# Nanobody swaps against bacterial HspQ

A phenylalanine on a loop of the bacterial heat shock protein HspQ stands out at this site, with side chains from the nanobody's CDR1 and CDR2 gathered around it. Nearby strands and a helical stretch meet CDR3.

Target sequence: MSTTKALFAVGQLVHHKMFDYRGVVIDVDSEFHGTEDWYSNMASSKPPKDNPWYHVLVDDSELRTYVAQRNLEPDDSGEPIRHPDVRMHFSGQTDDGYTIRRKDN

Starting nanobody: EVQLVESGGGLVQPGRSLTLSCAASGSVSTNEMYGWYRQAPGKQRELVAAIFLNTAAYADSVKGRFTISRDNAKNSIYLQMNSLRPEDTALYYCARGSPAYNGKIYWGQGTQVTVSS

Modelled complex:
């Protein structure tokens, strides 16, 4: 089982296991797309590169993070994500997460 | 543009303690990841401890002995090292990195810690 499907969808609330923060997924890469230098220095747990990696808006901040799948788990709290960029990506929140903003033209 | 200067290294006996300091030339914030890394001769650099937002993470080899802290008012990052062992001997680096996709990483020049009887 060297290749896995993405466990989290865009708009889903997630929790980071190591650094204990909440966020919402805004994009998913099927595998690691960063630089080797970044991986060597920032991905301290050395998670698999051939598994999904997520772009996350961090609750109560202006931050984005790039996170390997194994470092995330679902966040079932239902609490909003307080981030200025949420409105640019999502039209609203439901019980199941954020609704992706549709391009209506 | 950010400069990091480590201090506090030295020669100590096993079982003793040291505090490493890292002074940043720019503002220190919860929005960046700060870390202590170490490199022993002939080995790859390894993460010792990191702090991001208000949560710290540690390598298994130092858990319970080392504590990282961040003082935003003093623009400083610290590593308290207790119960030092000979295998902790290394050059210790302070680093600042963005956890965002391909964020920049800044390194200090390092401070030597030698644990020997």
């Amino acid at each position: 089982m060297s290749t896995t499907k993405a466990l989290f969808a865009v708009g889903q609330l997630v929790h980071h296991k190591m650094f204990d923060y909440r966020g919402v997924v805004i994009d998913v890469d099927s595998e690691f797309h960063g630089t080797e230098d970044w991986y060597s220095n920032m991905a301290s747990s050395k998670p698999p590169k051939d598994n999904p990696w997520y772009h996350v808006l961090v609750d109560d901040s202006e931050l984005r993070t790039y996170v390997a799948q194994r470092n995330l788990e679902p966040d079932d709290s239902g609490e909003p994500i307080r981030h200025p960029d949420v409105r640019m990506h999502f039209s609203g929140q439901t019980d199941d997460g954020y609704t992706i903003r549709r391009k209506d033209n | 543009e950010v400069q990091l200067v480590e201090s506090g290294g030295g020669l100590v006996q096993p079982g003793r303690s040291l505090t490493l300091s890292c002074a940043a030339s720019g503002s220190v914030s919860t929005n960046e990841m700060y870390g202590w890394y170490r490199q022993a001769p002939g080995k790859q650099r390894e993460l010792v401890a990191a702090i991001f937002l208000n949560t710290a993470a540690y390598a298994d080899s130092v858990k319970g002995r080392f504590t990282i802290s961040r003082d935003n008012a003093k623009n400083s990052i610290y590593l308290q090292m207790n119960s030092l062992r000979p295998e902790d001997t290394a050059l210790y680096y302070c680093a600042r990195g963005s956890p965002a996709y391909n964020g920049k990483i800044y390194w200090g020049q390092g401070t030597q810690v030698t644990v020997s009887s």

All structures here are computer models, and the effects on binding are predicted from them, not measured. Numbering is sequential along each chain, with no antibody scheme, and residues belong to the nanobody unless marked as the target's. Each mutant is built on the baseline, the best design so far.

## 1. N31->D/Y101->I

N31->D/Y101->I is predicted to leave binding about the same, so the starting design remains the baseline. In CDR1, aspartate rests on target L63 as asparagine does. In CDR3, isoleucine keeps the tyrosine's packing against target H33, G34, H55 and Y66, but gives up its hydrogen bond to the H33 backbone.

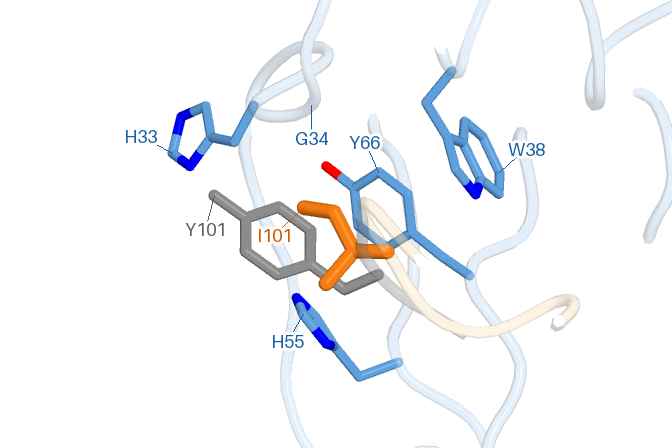
Y101->I, with the old side chain in gray, the new one in orange, and target H33, G34, W38, H55 and Y66 in blue. Here and below, any dashes link polar atoms that lie close in one sampled model; the description keeps to bonds found in a majority of the models.

## 2. A100->I/Y101->L

Predicted binding hardly moves with A100->I/Y101->L, and neither swap is kept. I100 retains its backbone hydrogen bond to target W38 and reaches target R64. L101 loses target G34 and the bond to target H33, while S98 loses its bond to target W38. The gain and losses may roughly cancel.

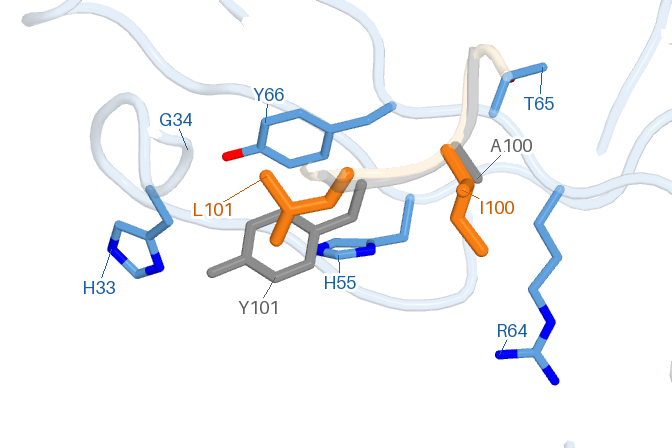
A100->I/Y101->L beside target H33, H55, R64 and Y66.

## 3. F52->W/N102->K

F52->W/N102->K is predicted to impair binding severely and is dropped. In the baseline, F52 of CDR2 nestles among target F19, Y21, L63 and T65, and N102 of CDR3 hydrogen-bonds to the target T35 backbone. The mutant cannot be placed reliably. Tryptophan may be too bulky, but the lysine could also be responsible.

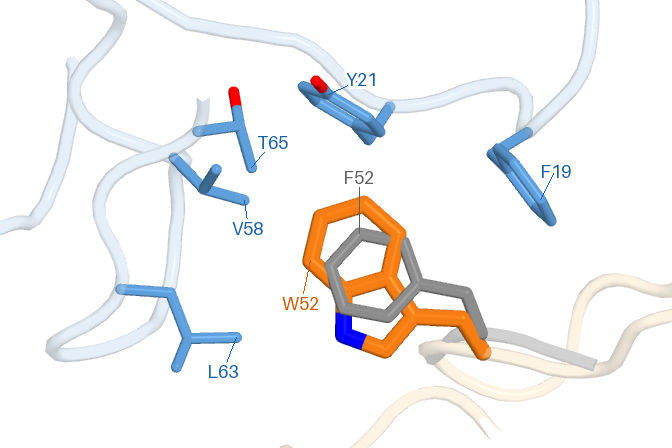
F52->W among target F19, Y21, L63 and T65.

## 4. T55->L/Y101->T

With T55->L/Y101->T, binding is predicted to be greatly impaired, and the baseline stands. T55 in CDR2 normally lies against target F19 and hydrogen-bonds to its backbone. Leucine has no hydroxyl to offer, and threonine at 101 lacks the tyrosine's reach. Either could matter, though the model is too uncertain to show the new contacts.

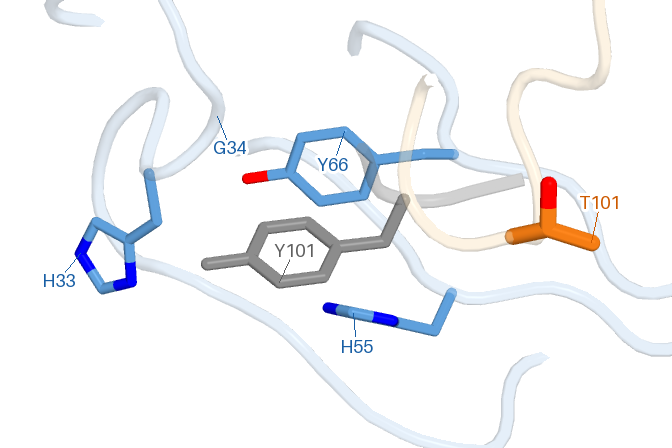
Y101->T, with the mutant laid onto the earlier design's pose, near target H33, G34, H55 and Y66.

## 5. Y101->T/G103->I

The Y101->T/G103->I pair is predicted to impair binding and is set aside. T101 still meets target G34 and Y66 but loses target H33 and H55, hydrogen bond included. Position 103 only grazes target W38 before and after, so the reduced packing at 101 is the likelier cause.

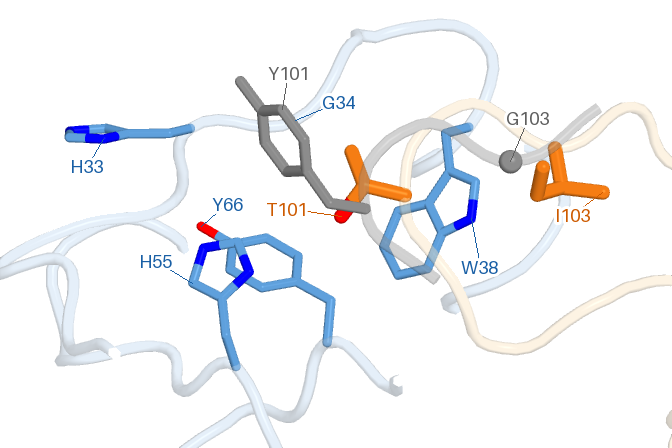
Y101->T/G103->I with target H33, G34, W38, H55 and Y66.

## 6. A57->V/I105->Y

A57->V/I105->Y is predicted to improve binding and becomes the baseline. Valine in CDR2 presents more nonpolar surface to the same target residues, M18 and F19. In CDR3, Y105 keeps target N41 but leaves target M42, which P99 now touches. A snugger fit at 57 is plausible, although the two swaps cannot be separated.

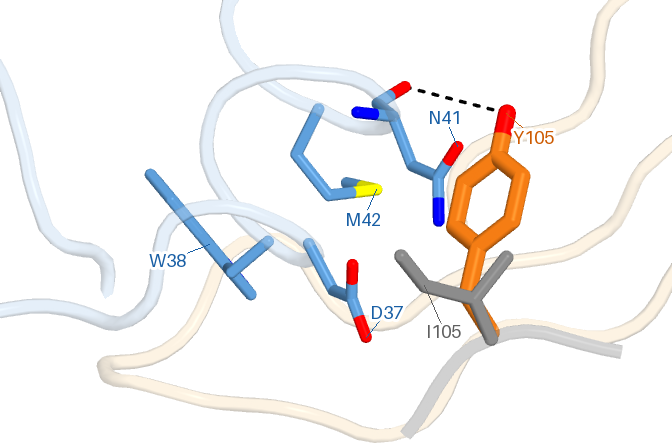
I105->Y alongside target D37, W38, N41 and M42.

## 7. F52->Y/Y101->L

Together, F52->Y/Y101->L are predicted to impair binding, so neither carries forward. Y52 has the same neighbors as the phenylalanine, while L101 holds target H55 and Y66 but loses target H33. Since leucine is tolerated in mutant 2, albeit with a different partner, suspicion falls on the new hydroxyl at 52 in a largely nonpolar patch.

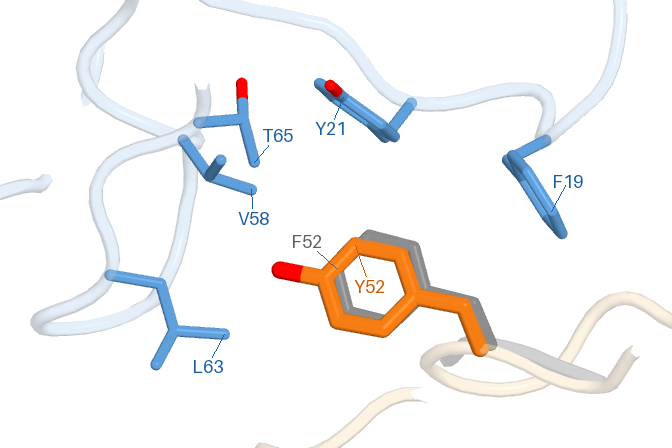
F52->Y amid target F19, Y21, L63 and T65.

## 8. E32->Y/P99->M

For E32->Y/P99->M the prediction is improved binding, and both swaps join the baseline. In CDR3, M99 preserves the proline's packing on target M42 and T65 and its main-chain hydrogen bond with target Y66. It also extends to target F19, a natural partner for a flexible, nonpolar side chain. N102 picks up target G34. Position 32 in CDR1 makes no lasting contact either way, but may contribute indirectly.

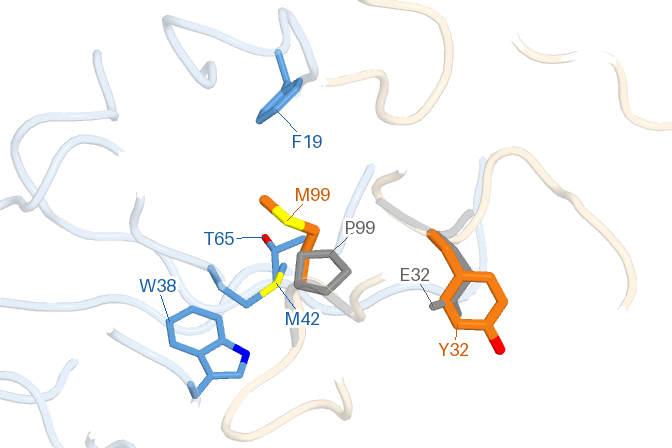
E32->Y/P99->M with target F19, W38, M42 and T65.

## 9. I51->L/F52->V

I51->L/F52->V is predicted to impair binding sharply and is discarded. V52 keeps target F19 and Y21 but falls short of target L63 and T65, and position 51 loses its faint touch on target F19. L53 shifts from target Y21 to L63, N31 and M33 each shed a contact, and A100 gains target R64. Valine seems too small to span the patch.

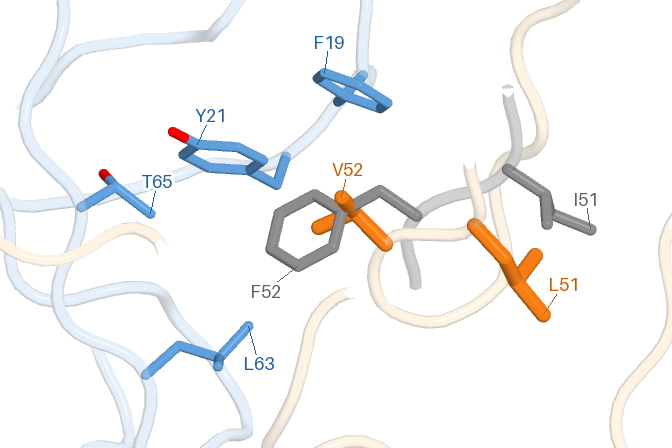
I51->L/F52->V near target F19, Y21, L63 and T65.

## 10. A100->W/N102->S

A100->W/N102->S has little predicted effect on binding, leaving the baseline unchanged. Tryptophan keeps the backbone bond to target W38 and spreads across target H55, R64, T65 and Y66. However, S102 lets go of target G34 and T35, and Y101 trades target H33 and H55 for W38. These losses may offset the added packing.

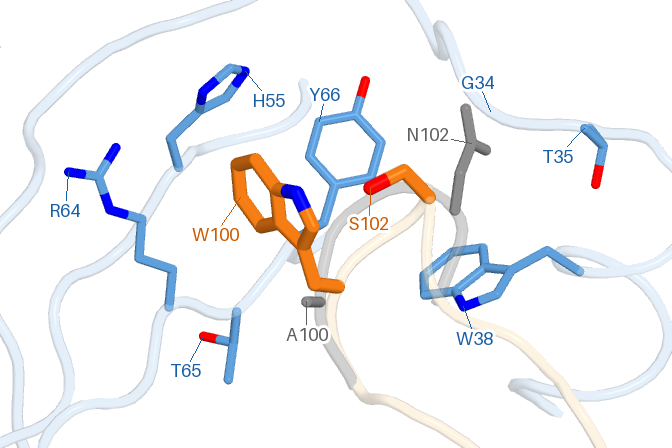
A100->W/N102->S beside target G34, T35, W38, H55, R64 and Y66.

## 11. T55->D/N102->S

Binding is predicted to be heavily impaired by T55->D/N102->S, which is not kept. D55 still touches target F19 but loses the backbone hydrogen bond and brings a negative charge close to target D20. S102 again disengages, and M33 loses target F19. Serine is tolerated in mutant 10, which points toward the aspartate.

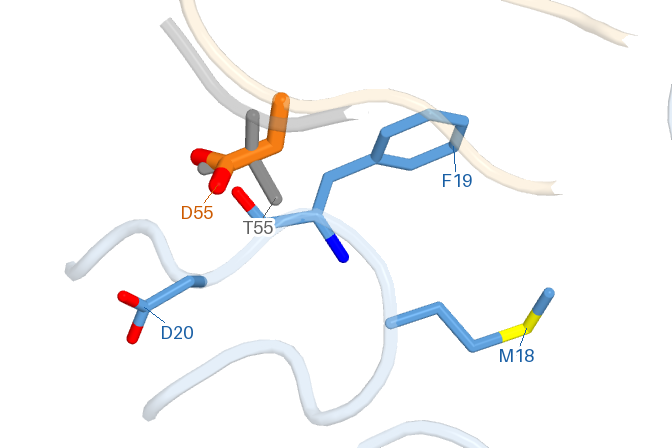
T55->D next to target M18, F19 and D20.

## 12. Y101->V/Y105->I

Y101->V/Y105->I is predicted to be roughly neutral for binding and is not adopted. Valine loses target H33 but holds target H55 and Y66, which may be enough. Y105 touches both target N41 and M42 in the current baseline, as does the isoleucine replacing it. M33 comes away from target F19.

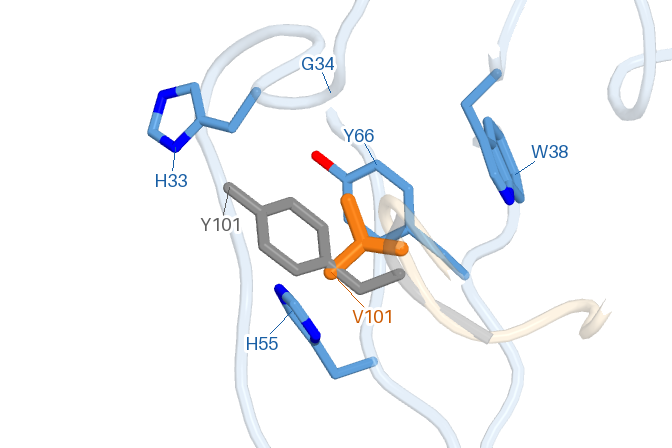
Y101->V with target H33, G34, W38, H55 and Y66.

## 13. F52->H/G103->Y

The swaps F52->H/G103->Y are predicted to impair binding greatly, so the baseline holds. H52 retains only target F19, and N31 loses target L63, although M99 gains target Y21. Y103, like glycine, merely brushes target W38. Histidine's smaller, more polar ring is probably a poor match for the hydrophobic patch.

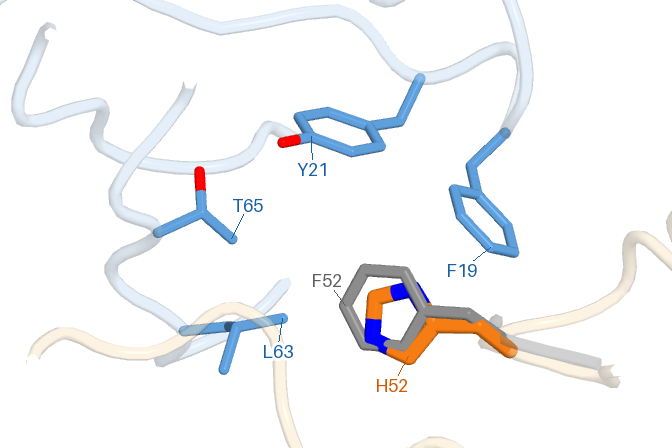
F52->H among target F19, Y21, L63 and T65.

## 14. T55->D/Y101->H

T55->D/Y101->H is predicted to impair binding severely and goes no further. H101 stops packing on target H33 but preserves the bond to its backbone, along with contacts to target H55 and Y66. D55 again forfeits its hydrogen bond and sits near target D20, strengthening the case against an acid here.

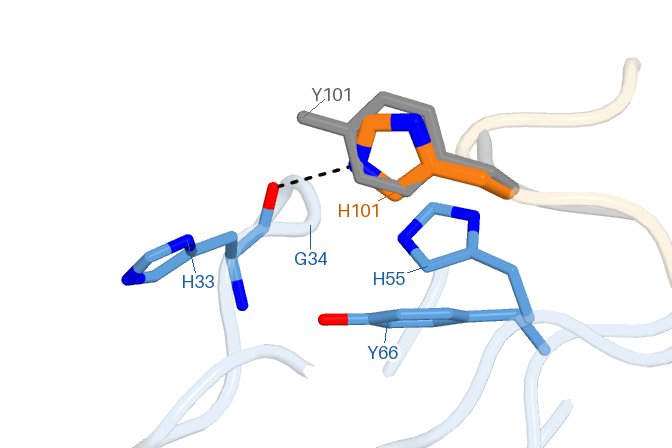
Y101->H beside target H33, G34, H55 and Y66.

## 15. N102->D/G103->R

With N102->D/G103->R, predicted binding is strongly impaired, and both swaps are dropped. D102 leaves target G34 and T35 and only skims target W38, R103 finds no stable partner, and Y101 loses its bond to target H33 while gaining W38. Similar losses are tolerated in mutant 10, so they may not explain the whole drop. The new charges could be unsettling the loop.

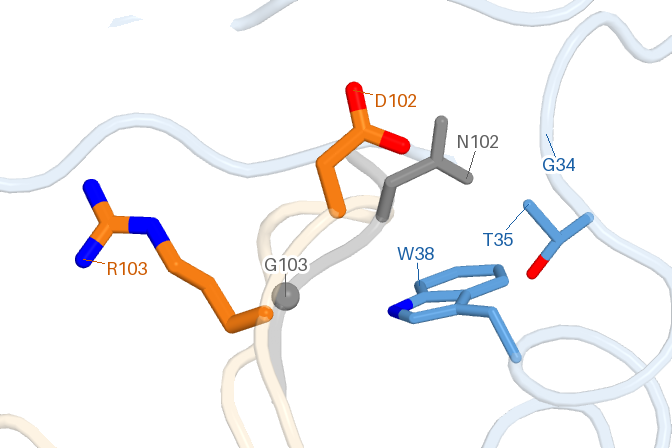
N102->D/G103->R near target G34, T35 and W38.

## 16. F52->S/Y101->H

F52->S/Y101->H is predicted to impair binding by a wide margin and is discarded. There is no trustworthy pose from which to read contacts. Histidine preserves much of the tyrosine's role in mutant 14, so the likelier problem is removing the ring that bridges target F19, Y21, L63 and T65.

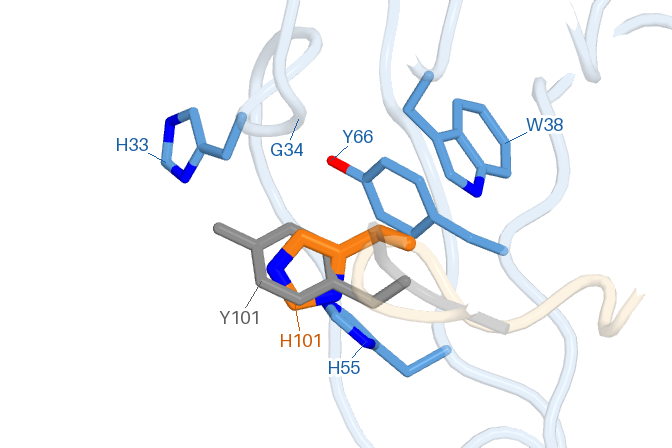
Y101->H with target H33, G34, W38, H55 and Y66.

## 17. A56->T/Y105->I

A56->T/Y105->I is predicted to improve binding and becomes the baseline. Position 56 in CDR2 has no persistent target contact as either residue. I105 keeps target M42 and leaves target N41, against which framework Y37 now packs, while M33 loses target F19. These small shifts do not clearly explain the gain.

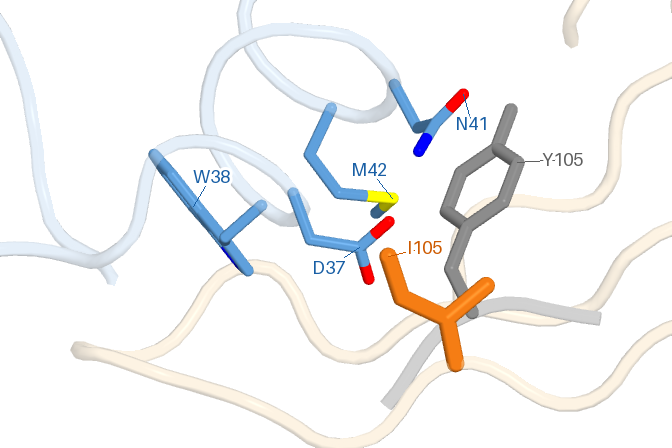
Y105->I alongside target D37, W38, N41 and M42.

## What HspQ wants from a binder

The best design overall is mutant 17, which carries E32->Y/A56->T/A57->V/P99->M relative to the start, with isoleucine back at 105. Its interface is modelled with confidence, and its predicted binding is far better than the starting nanobody's.

Final nanobody: EVQLVESGGGLVQPGRSLTLSCAASGSVSTNYMYGWYRQAPGKQRELVAAIFLNTTVYADSVKGRFTISRDNAKNSIYLQMNSLRPEDTALYYCARGSMAYNGKIYWGQGTQVTVSS

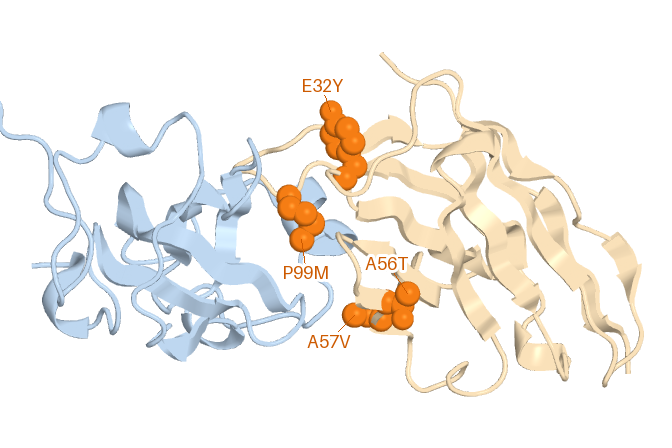
The final complex, with HspQ in pale blue, the nanobody in pale orange and the side chains that differ from the start as orange spheres.

The predictions favor nonpolar packing around target F19 and its neighbors. That means phenylalanine at 52, spanning target F19, Y21, L63 and T65, and threonine at 55, bonding to the target F19 backbone. They also favor designs with methionine at 99, bridging target F19, M42 and T65, and valine at 57 against target M18, though each arrives with a second swap.

Position 101 is more forgiving: tyrosine, isoleucine, leucine and valine all appear in designs of comparable predicted binding, each touching target H55 and Y66. Along the target's helix, isoleucine or tyrosine serves at 105, with framework Y37 and W107 meeting target N41. Extra bulk at 100 is accommodated without a net gain in the pairs tried.

The predictions disfavor mutants with a larger, smaller or more polar residue at 52, leucine at 55, or an acid at 55 beside target D20. Threonine at 101 and the aspartate–arginine pair at 102 and 103 also look best avoided.